Q: The target is a bacterial DUF4280 domain-containing protein: MPQKITEKAVLQCDKGTIETQLTVTSQNFFYIENKAIATERDKEPNINIQPLGLCKLKPFSGGYRPCMPAPLLWKQTAEKDELNGHKILLDTSFCPCATGGTIKVVDKGHKESHELE

The starting nanobody is: QVQLVESGGGLVQAGGSLRLSCAASGYTDGIQSMGWFRQAPGKEREGVAAMNYINGRLLYADSVKGRFTISRDKGKNTVYLQMDSLKPEDTATYYCAALARDSSGVIRIHWGQGTQVTVSS

Backbone model:
């Protein structure tokens, strides 16, 4: 069963070169393991989603230019759970980037021991 | 499942006070936090106040800090929102919410049906 993600969830872009951690700004009232629960509003470049290293879609002189995140909308969010009118993000959620990559969750950011299916 | 029932809403003049109550019933052992959220017509729902049951932390929106107080009755699974110095801007439907592990072990957000607070100028 998909699990909710929090602050410090680990993000990866299929066109990026490093992973980054999600920063949550959309709400500060509900927490798992003292980390704020993420919502679909946590998609602002350089605020919620930091650069994922270099971008493999931007070749440059034997390498790549830096990632400039351009997140569109989070997809595959929670069907029922929401905060502040915004759907909760899951470890199965993903966010297309306008440059052409796809940002995915590779770690949910918390270790809740009762997250069994 | 956790069931939440709000009460205590109504009409009050600016500067007045109201106390909202939220009674939790059903499978309440899994509750980790309780909070109050509000939604005015044409606006997004926003957080007002929350209490973390695990660490005791209290959280307030800046717009209500110093005027609203969240508290609970330990014996009754009831959380309260004391609202003092009310302003017309506080007019909204107020919802109780719980962050709780359900009987299947999944952490979910449960919502009450809401109670109307109207502050006349």
């Amino acid at each position: 069963m998909p699990q909710k993600i929090t602050e410090k969830a680990v993000l990866q872009c299929d066109k990026g070169t490093i992973e980054t951690q999600l920063t949550v700004t959309s709400q500060n009232f509900f927490y798992i393991e003292n980390k704020a629960i993420a919502t679909e509003r946590d998609k602002e470049p350089n605020i919620n989603i930091q650069p994922l290293g270099l971008c493999k879609l931007k070749p440059f002189s034997g390498g790549y230019r830096p990632c400039m995140p351009a997140p569109l909308l989070w997809k595959q969010t929670a069907e029922k759970d929401e905060l502040n009118g915004h759907k909760i993000l899951l470890d199965t959620s993903f966010c297309p980037c306008a440059t052409g990559g796809t940002i995915k969750v590779v770690d949910k950011g918390h270790k809740e021991s009762h997250e069994l299916e | 499942q956790v069931q939440l029932v709000e009460s205590g809403g109504g009409l009050v003049q600016a500067g007045g006070s109201l106390r909202l109550s939220c009674a939790a019933s059903g499978y309440t052992d899994g509750i980790q936090s309780m909070g109050w959220f509000r939604q005015a017509p044409g606006k997004e729902r926003e957080g007002v106040a929350a209490m973390n049951y695990i660490n005791g932390r209290l959280l307030y929106a800046d717009s209500v800090k110093g005027r609203f107080t969240i508290s609970r009755d330990k014996g009754k699974n009831t959380v309260y929102l004391q609202m003092d110095s009310l302003k017309p801007e506080d007019t909204a439907t107020y919802y109780c919410a719980a962050l709780a592990r359900d009987s299947s072990g999944v952490i979910r957000i449960h919502w009450g049906q809401g109670t109307q607070v109207t502050v006349s100028s």

Where do they meet?

A: On target loops. Nanobody framework and CDR3 residues gather around the target's Phe30 and Leu83, CDR2 covers Phe29 and Tyr31, and CDR3 forms salt bridges to Asp81 and Glu112. All structures and binding outcomes here are computed, not measured. Numbering is sequential along each chain. Mutated residues are always the nanobody's, and their contact partners the target's.

Q: What about Ala50Leu with Leu59Phe in CDR2? Both original residues rest on Phe29, and Leu59 also meets Tyr31.

A: This mutant is predicted to bind much more weakly, with no reliable placement. The larger side chains may crowd Phe29.

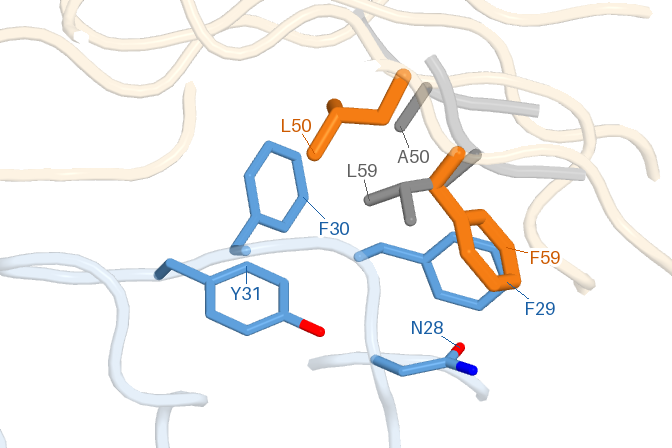
Ala50Leu and Leu59Phe near target Phe29 and Tyr31, with old side chains gray, new ones orange and target residues blue. The close-ups each come from a single predicted structure, whose polar contacts are dashed; the discussion ignores those that don't recur across predictions.

Q: And Ser33Ile with Gly105Ala? Ser33 lies against Phe30, while Gly105 grazes His114.

A: Predicted binding is about the same, so the baseline stays. Ile33 adds Tyr31 packing, perhaps offset by lost bonds to the target's Asn34 and Asp81.

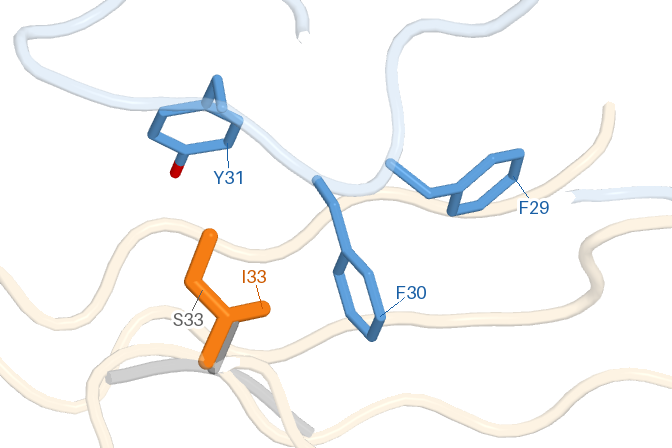
Ser33Ile beside target Phe29, Phe30 and Tyr31.

Q: Gln32Tyr and Ala98Val? Gln32 in CDR1 has no lasting partner, and Ala98 in CDR3 skims Phe30.

A: The mutant is predicted to bind more tightly and becomes the baseline. Tyr32 packs against Glu112 and hydrogen-bonds to it, while Val98 still only skims Phe30. The ring is the likelier contributor, though neither mutation is isolated.

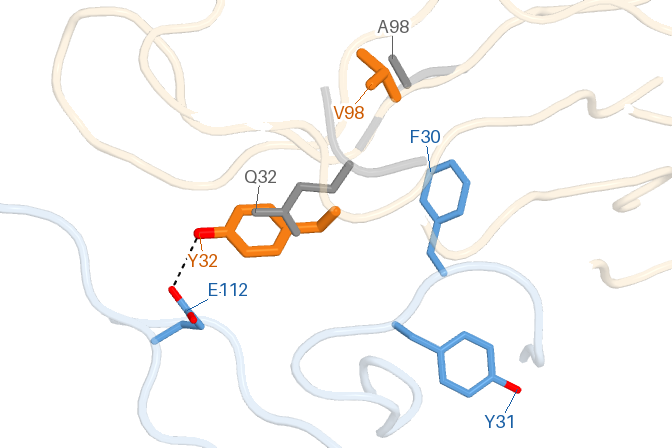
Gln32Tyr and Ala98Val with target Phe30, Tyr31 and Glu112.

Q: Tyr32Arg, Leu99Met, Gly105Glu and Ile109Leu? Besides Tyr32 on Glu112 and Gly105 near His114, Leu99 covers Phe30 and Ile32, and Ile109 meets Phe30, Leu83 and Ile88.

A: It is expected to bind far more weakly. Arg32 makes a salt bridge to Glu112, but Met99 leaves Ile32 and Leu109 loses a backbone hydrogen bond to Asp81. Charge pairing apparently cannot compensate for the altered fit.

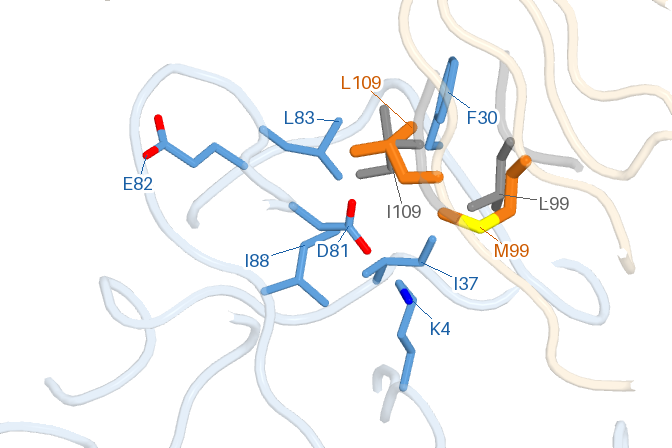
Ile109Leu and Leu99Met around target Phe30, Ile37, Asp81 and Leu83.

Q: Leu99Met, Ser104Tyr, Arg108Thr and Ile109Lys? Leu99 and Ile109 flank Phe30, Arg108 pairs with Asp81, and Ser104 is free.

A: Much weaker binding is predicted, without a dependable pose. Lysine would put a charge in a hydrophobic cluster, and threonine cannot keep the salt bridge.

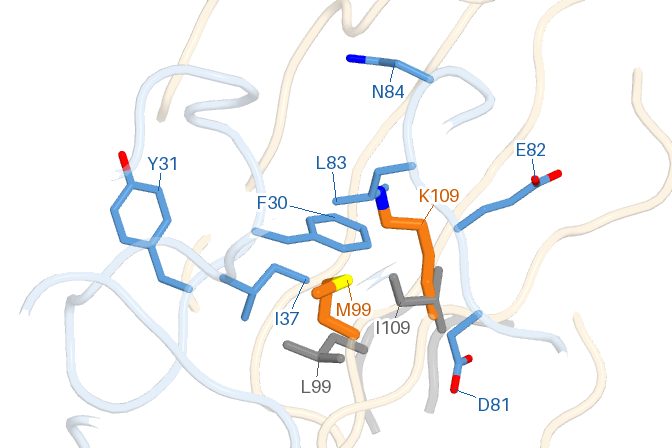
Ile109Lys and Leu99Met, overlaid on the baseline pose, near target Phe30 and Leu83.

Q: Tyr32Phe, Ala50Pro, Ser104Ala and Val106Asp? Tyr32 bonds to Glu112, Ala50 touches Phe29 and Phe30, Ser104 is free, and Val106 meets Met1.

A: This one is predicted to bind more tightly, and all four carry into the new baseline. The pose shifts: Phe32 packs on Ile32, Glu112 and His114, Pro50 keeps Phe29, and Asp106 keeps Met1. The nanobody's Ile31 gains packing and a backbone hydrogen bond with target Leu116. The tyrosine hydroxyl seems dispensable, but no single mutation can take the credit.

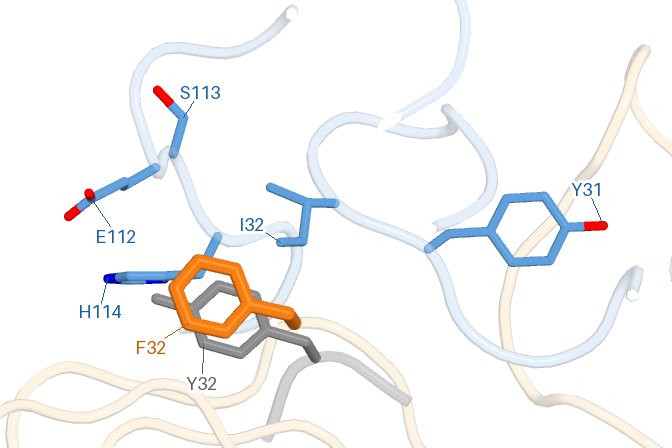
Tyr32Phe among target Ile32, Glu112 and His114.

Q: Val98Ile and Gly105Leu in CDR3? The old residues only brush Phe30 and Gln3, respectively.

A: The prediction is essentially unchanged, and the baseline stands. Ile98 and Leu105 remain marginal, brushing Phe30 and Met1, so their extra bulk probably buries little.

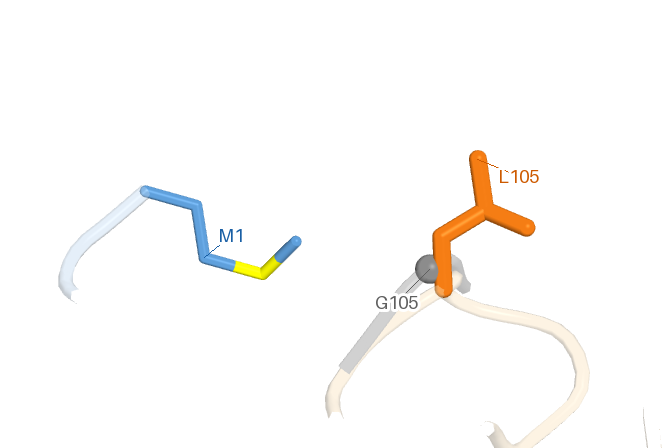
Gly105Leu near target Met1.

Q: Gly30Ile with Leu59Tyr? Gly30 in CDR1 has no partner, and Leu59 now only grazes Tyr31.

A: The pair is predicted to bind more weakly. Neither new side chain gains much contact, and the nanobody's Ile31 loses Leu116. Replacing glycine may restrict the shape of CDR1.

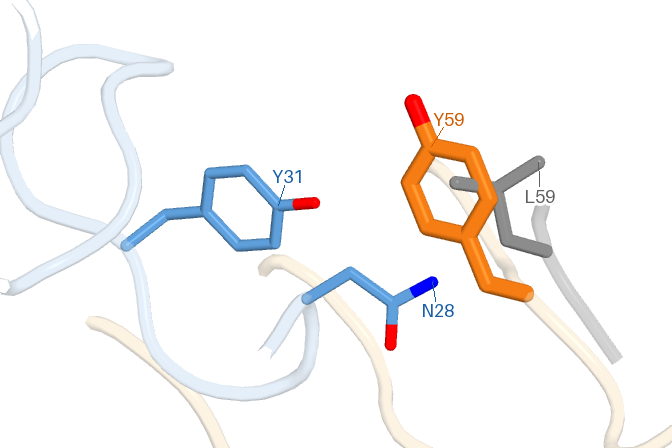
Leu59Tyr near target Asn28 and Tyr31.

Q: Gly30His, Phe32Gly, Ser33Leu and Pro50Tyr? Gly30 is free, Phe32 sits among Ile32, Glu112 and His114, Ser33 bonds to the Tyr31 backbone, and Pro50 rests on Phe29.

A: It is modelled as binding far more weakly, and no credible pose emerges. Deleting the ring at 32 and crowding position 50 are both plausible causes.

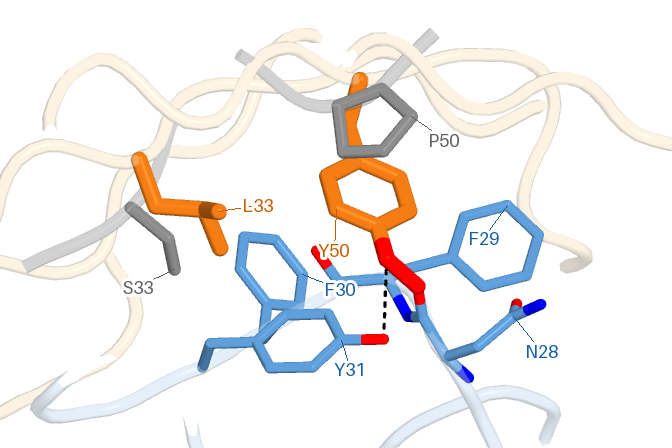
Pro50Tyr and Ser33Leu beside target Phe29, Phe30 and Tyr31.

Q: Gly35Tyr and Gly105Val? These glycines lightly touch Phe29 and Gln3, respectively.

A: The mutant is predicted to bind much more weakly, although Tyr35 packs on Phe29. Position 105 tolerated alanine and leucine, so suspicion falls on the ring at 35, which may take space that Phe29 needs.

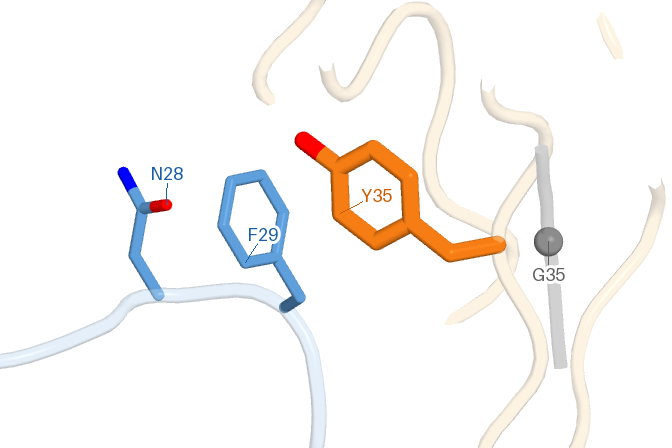
Gly35Tyr beside target Asn28 and Phe29.

Q: Asp29Ser, Phe32Ile, Ser33Ile and Ile107His? Asp29 is free, Phe32 and Ile107 both contact Ile32 and Glu112, and Ser33 bonds to Tyr31.

A: Far weaker binding is expected. His107 adds a hydrogen bond to Glu112, but the pose moves, the new isoleucine at 32 hardly reaches the target, and Leu116 is released. A branched side chain seems a poor substitute for the ring.

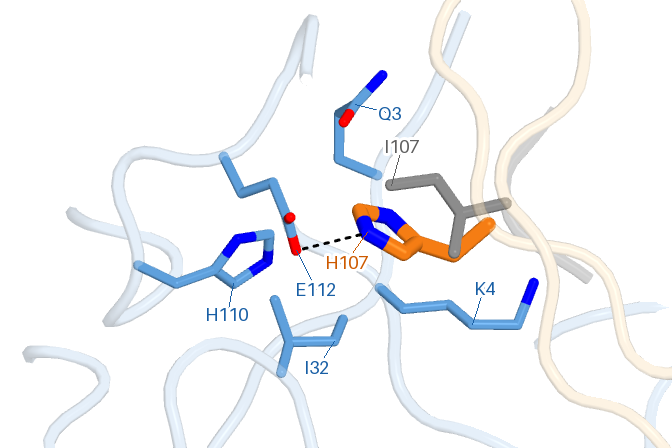
Ile107His among target Lys4, Ile32 and Glu112.

Q: Ser33Trp with Leu99Phe? Ser33 holds the Tyr31 backbone, and Leu99 covers Phe30 and Ile32.

A: Together they are predicted to bind much more weakly, with no trustworthy pose. Two added rings may overfill the space around Phe30.

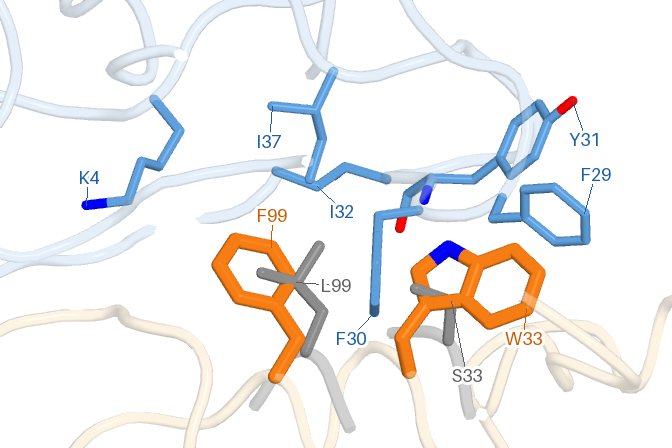
Leu99Phe and Ser33Trp around target Phe30, Tyr31 and Ile32.

Q: Ile31Phe, Phe32Ile, Pro50Ala and Leu99Tyr? The originals contact Leu116, the Glu112 patch, Phe29 and Phe30, in that order.

A: The model has it binding far more weakly. In a shifted pose, positions 31 and 32 lose their packing, and Tyr99 leaves Phe30 while gaining Lys4 and Ile37. Ala50 keeps Phe29, so the other three look more responsible.

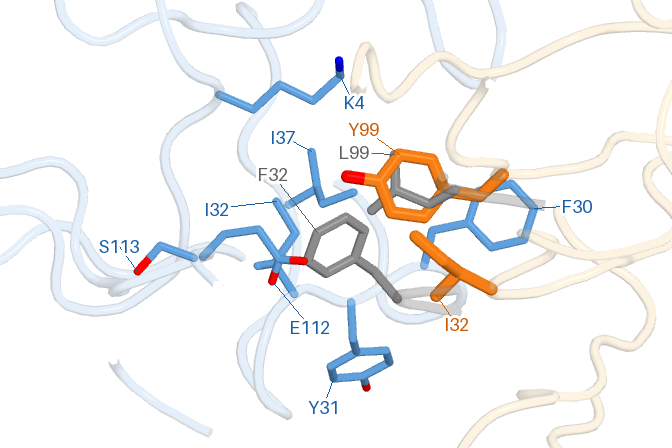
Leu99Tyr and Phe32Ile near target Lys4, Phe30, Ile32 and Glu112.

Q: Gly30Asp, Phe32Trp, Val98Asp and Ala104Met? Only Phe32 packs firmly; Gly30 is free, Val98 skims Phe30, and Ala104 skims Met1.

A: It is predicted to bind more weakly. Trp32 keeps Glu112 but loses Ile32 and His114, and the Leu116 contacts of nanobody Ile31 disappear. The larger ring may fit less well.

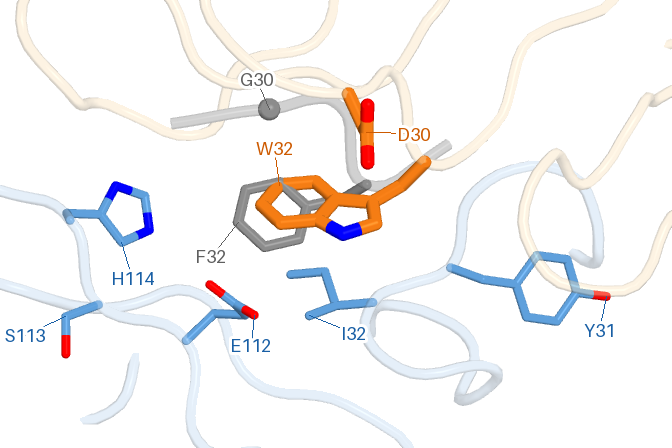
Phe32Trp and Gly30Asp near target Ile32, Glu112 and His114.

Q: Gly35Phe and Asp106Val? Gly35 brushes Phe29, and Asp106 lies on Met1.

A: Much weaker binding is predicted. Phe35 packs on Phe29, while the nanobody's Pro50 loses that contact. Val106 keeps Met1 and served in earlier baselines, again implicating bulk at 35.

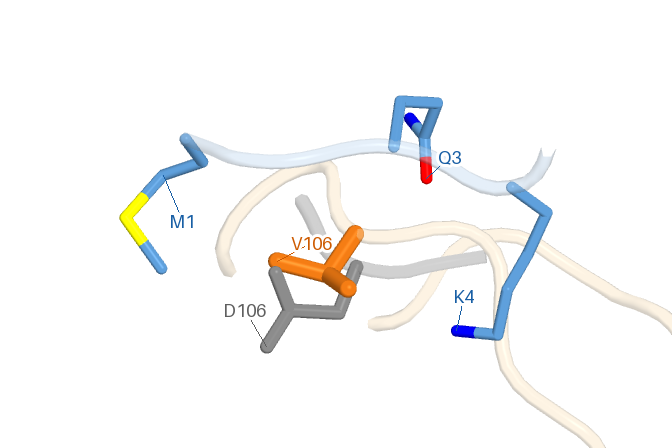
Asp106Val near target Met1, Gln3 and Lys4.

Q: Asp29Glu, Gly35Tyr, Pro50Ile and Ile107Arg? Asp29 is free, Gly35 and Pro50 face Phe29, and Ile107 packs on Ile32 and Glu112.

A: This mutant is expected to bind far more weakly and finds no convincing pose. Crowding at Phe29 could explain it, as could a charge against target Ile32.

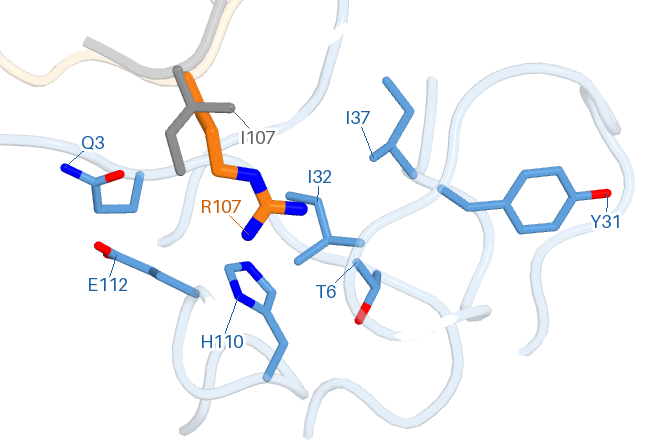
Ile107Arg, overlaid on the baseline pose, near target Ile32 and Glu112.

Q: Ile31Val, Leu99Phe, Ile107Leu and Arg108Tyr? Ile31 holds Leu116, Leu99 and Ile107 share Ile32, and Arg108 lies along Lys80 and Asp81.

A: It is predicted to bind much more weakly. Phe99 touches more residues and Tyr108 removes a like-charge pairing with Lys80, but Val31 loses Leu116 and Leu107 trades Glu112 for His114. Those losses may outweigh the gains.

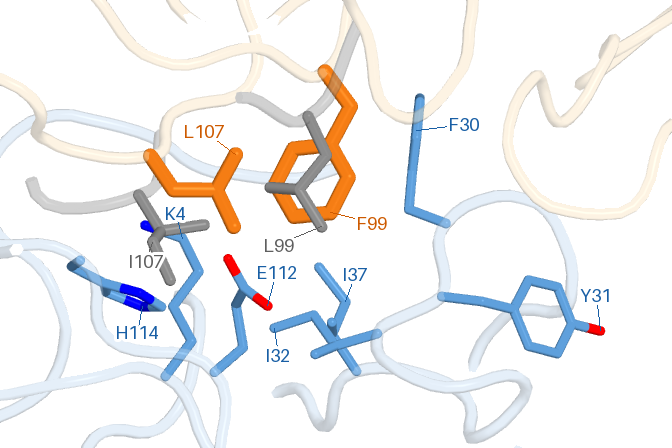
Leu99Phe and Ile107Leu among target Phe30, Ile32, Glu112 and His114.

Q: Gly30Glu, Ile31Thr, Leu99Phe and Arg108Ser? Gly30 is free, and the others contact Leu116, Phe30 and Asp81, respectively.

A: The prediction is that it binds more weakly. Phe99 again spreads its contacts, but Thr31 loses Leu116, Ser108 keeps little contact, and Glu30 sits near the like-charged Glu112. Lost packing and repulsion may both contribute.

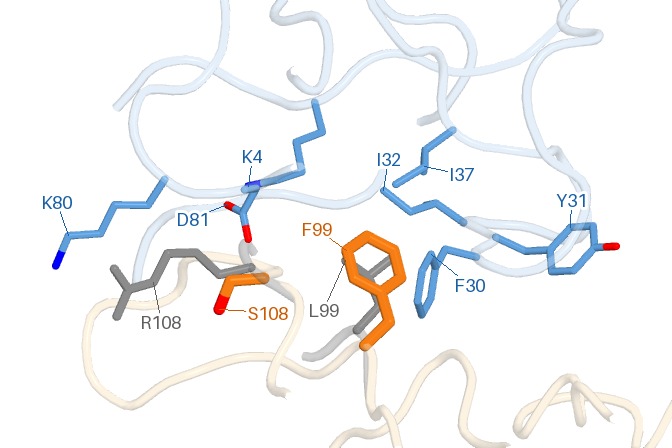
Leu99Phe and Arg108Ser near target Phe30, Lys80 and Asp81.

Q: Which design comes out best?

A: The baseline carrying Gln32Phe, Ala50Pro, Ala98Val, Ser104Ala and Val106Asp relative to the start. It is predicted to bind much more tightly than the starting nanobody, with moderate confidence in its interface.

Its sequence is: QVQLVESGGGLVQAGGSLRLSCAASGYTDGIFSMGWFRQAPGKEREGVAPMNYINGRLLYADSVKGRFTISRDKGKNTVYLQMDSLKPEDTATYYCAVLARDSAGDIRIHWGQGTQVTVSS

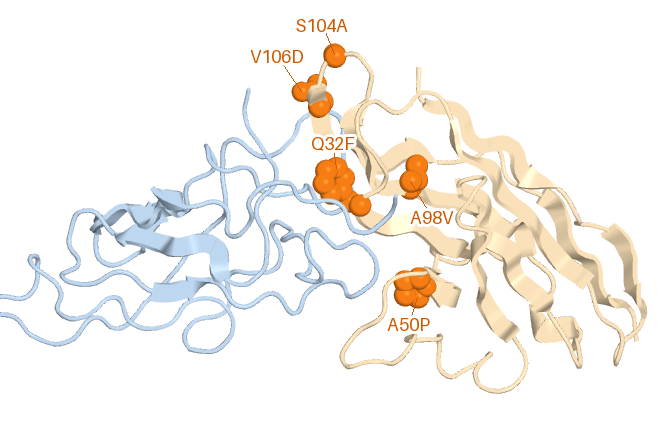
The final complex, with the target pale blue, the nanobody pale orange and the changed side chains as orange spheres.

Q: What does this target want from a binder?

A: The predictions favor a close hydrophobic fit around target Phe30, supplied by nanobody Phe37, Leu99, Ile109 and Trp111. They favor phenylalanine at 32 against the target's Ile32, Glu112 and His114, and isoleucine at 31 against its Leu116. Backbone hydrogen bonds from nanobody Ile107 and Ile109 to target Lys4 and Asp81, and the salt bridge from nanobody Arg101 to target Glu112, complete the grip.

Nanobody positions facing target Phe29 do best small: glycine at 35, and proline or alanine at 50. Positions 98 and 105 tolerate modest hydrophobic changes. The predictions disfavor rings at 35 or 99, bulk at 50, and charges at 107 or 109, though each was seen only alongside other mutations.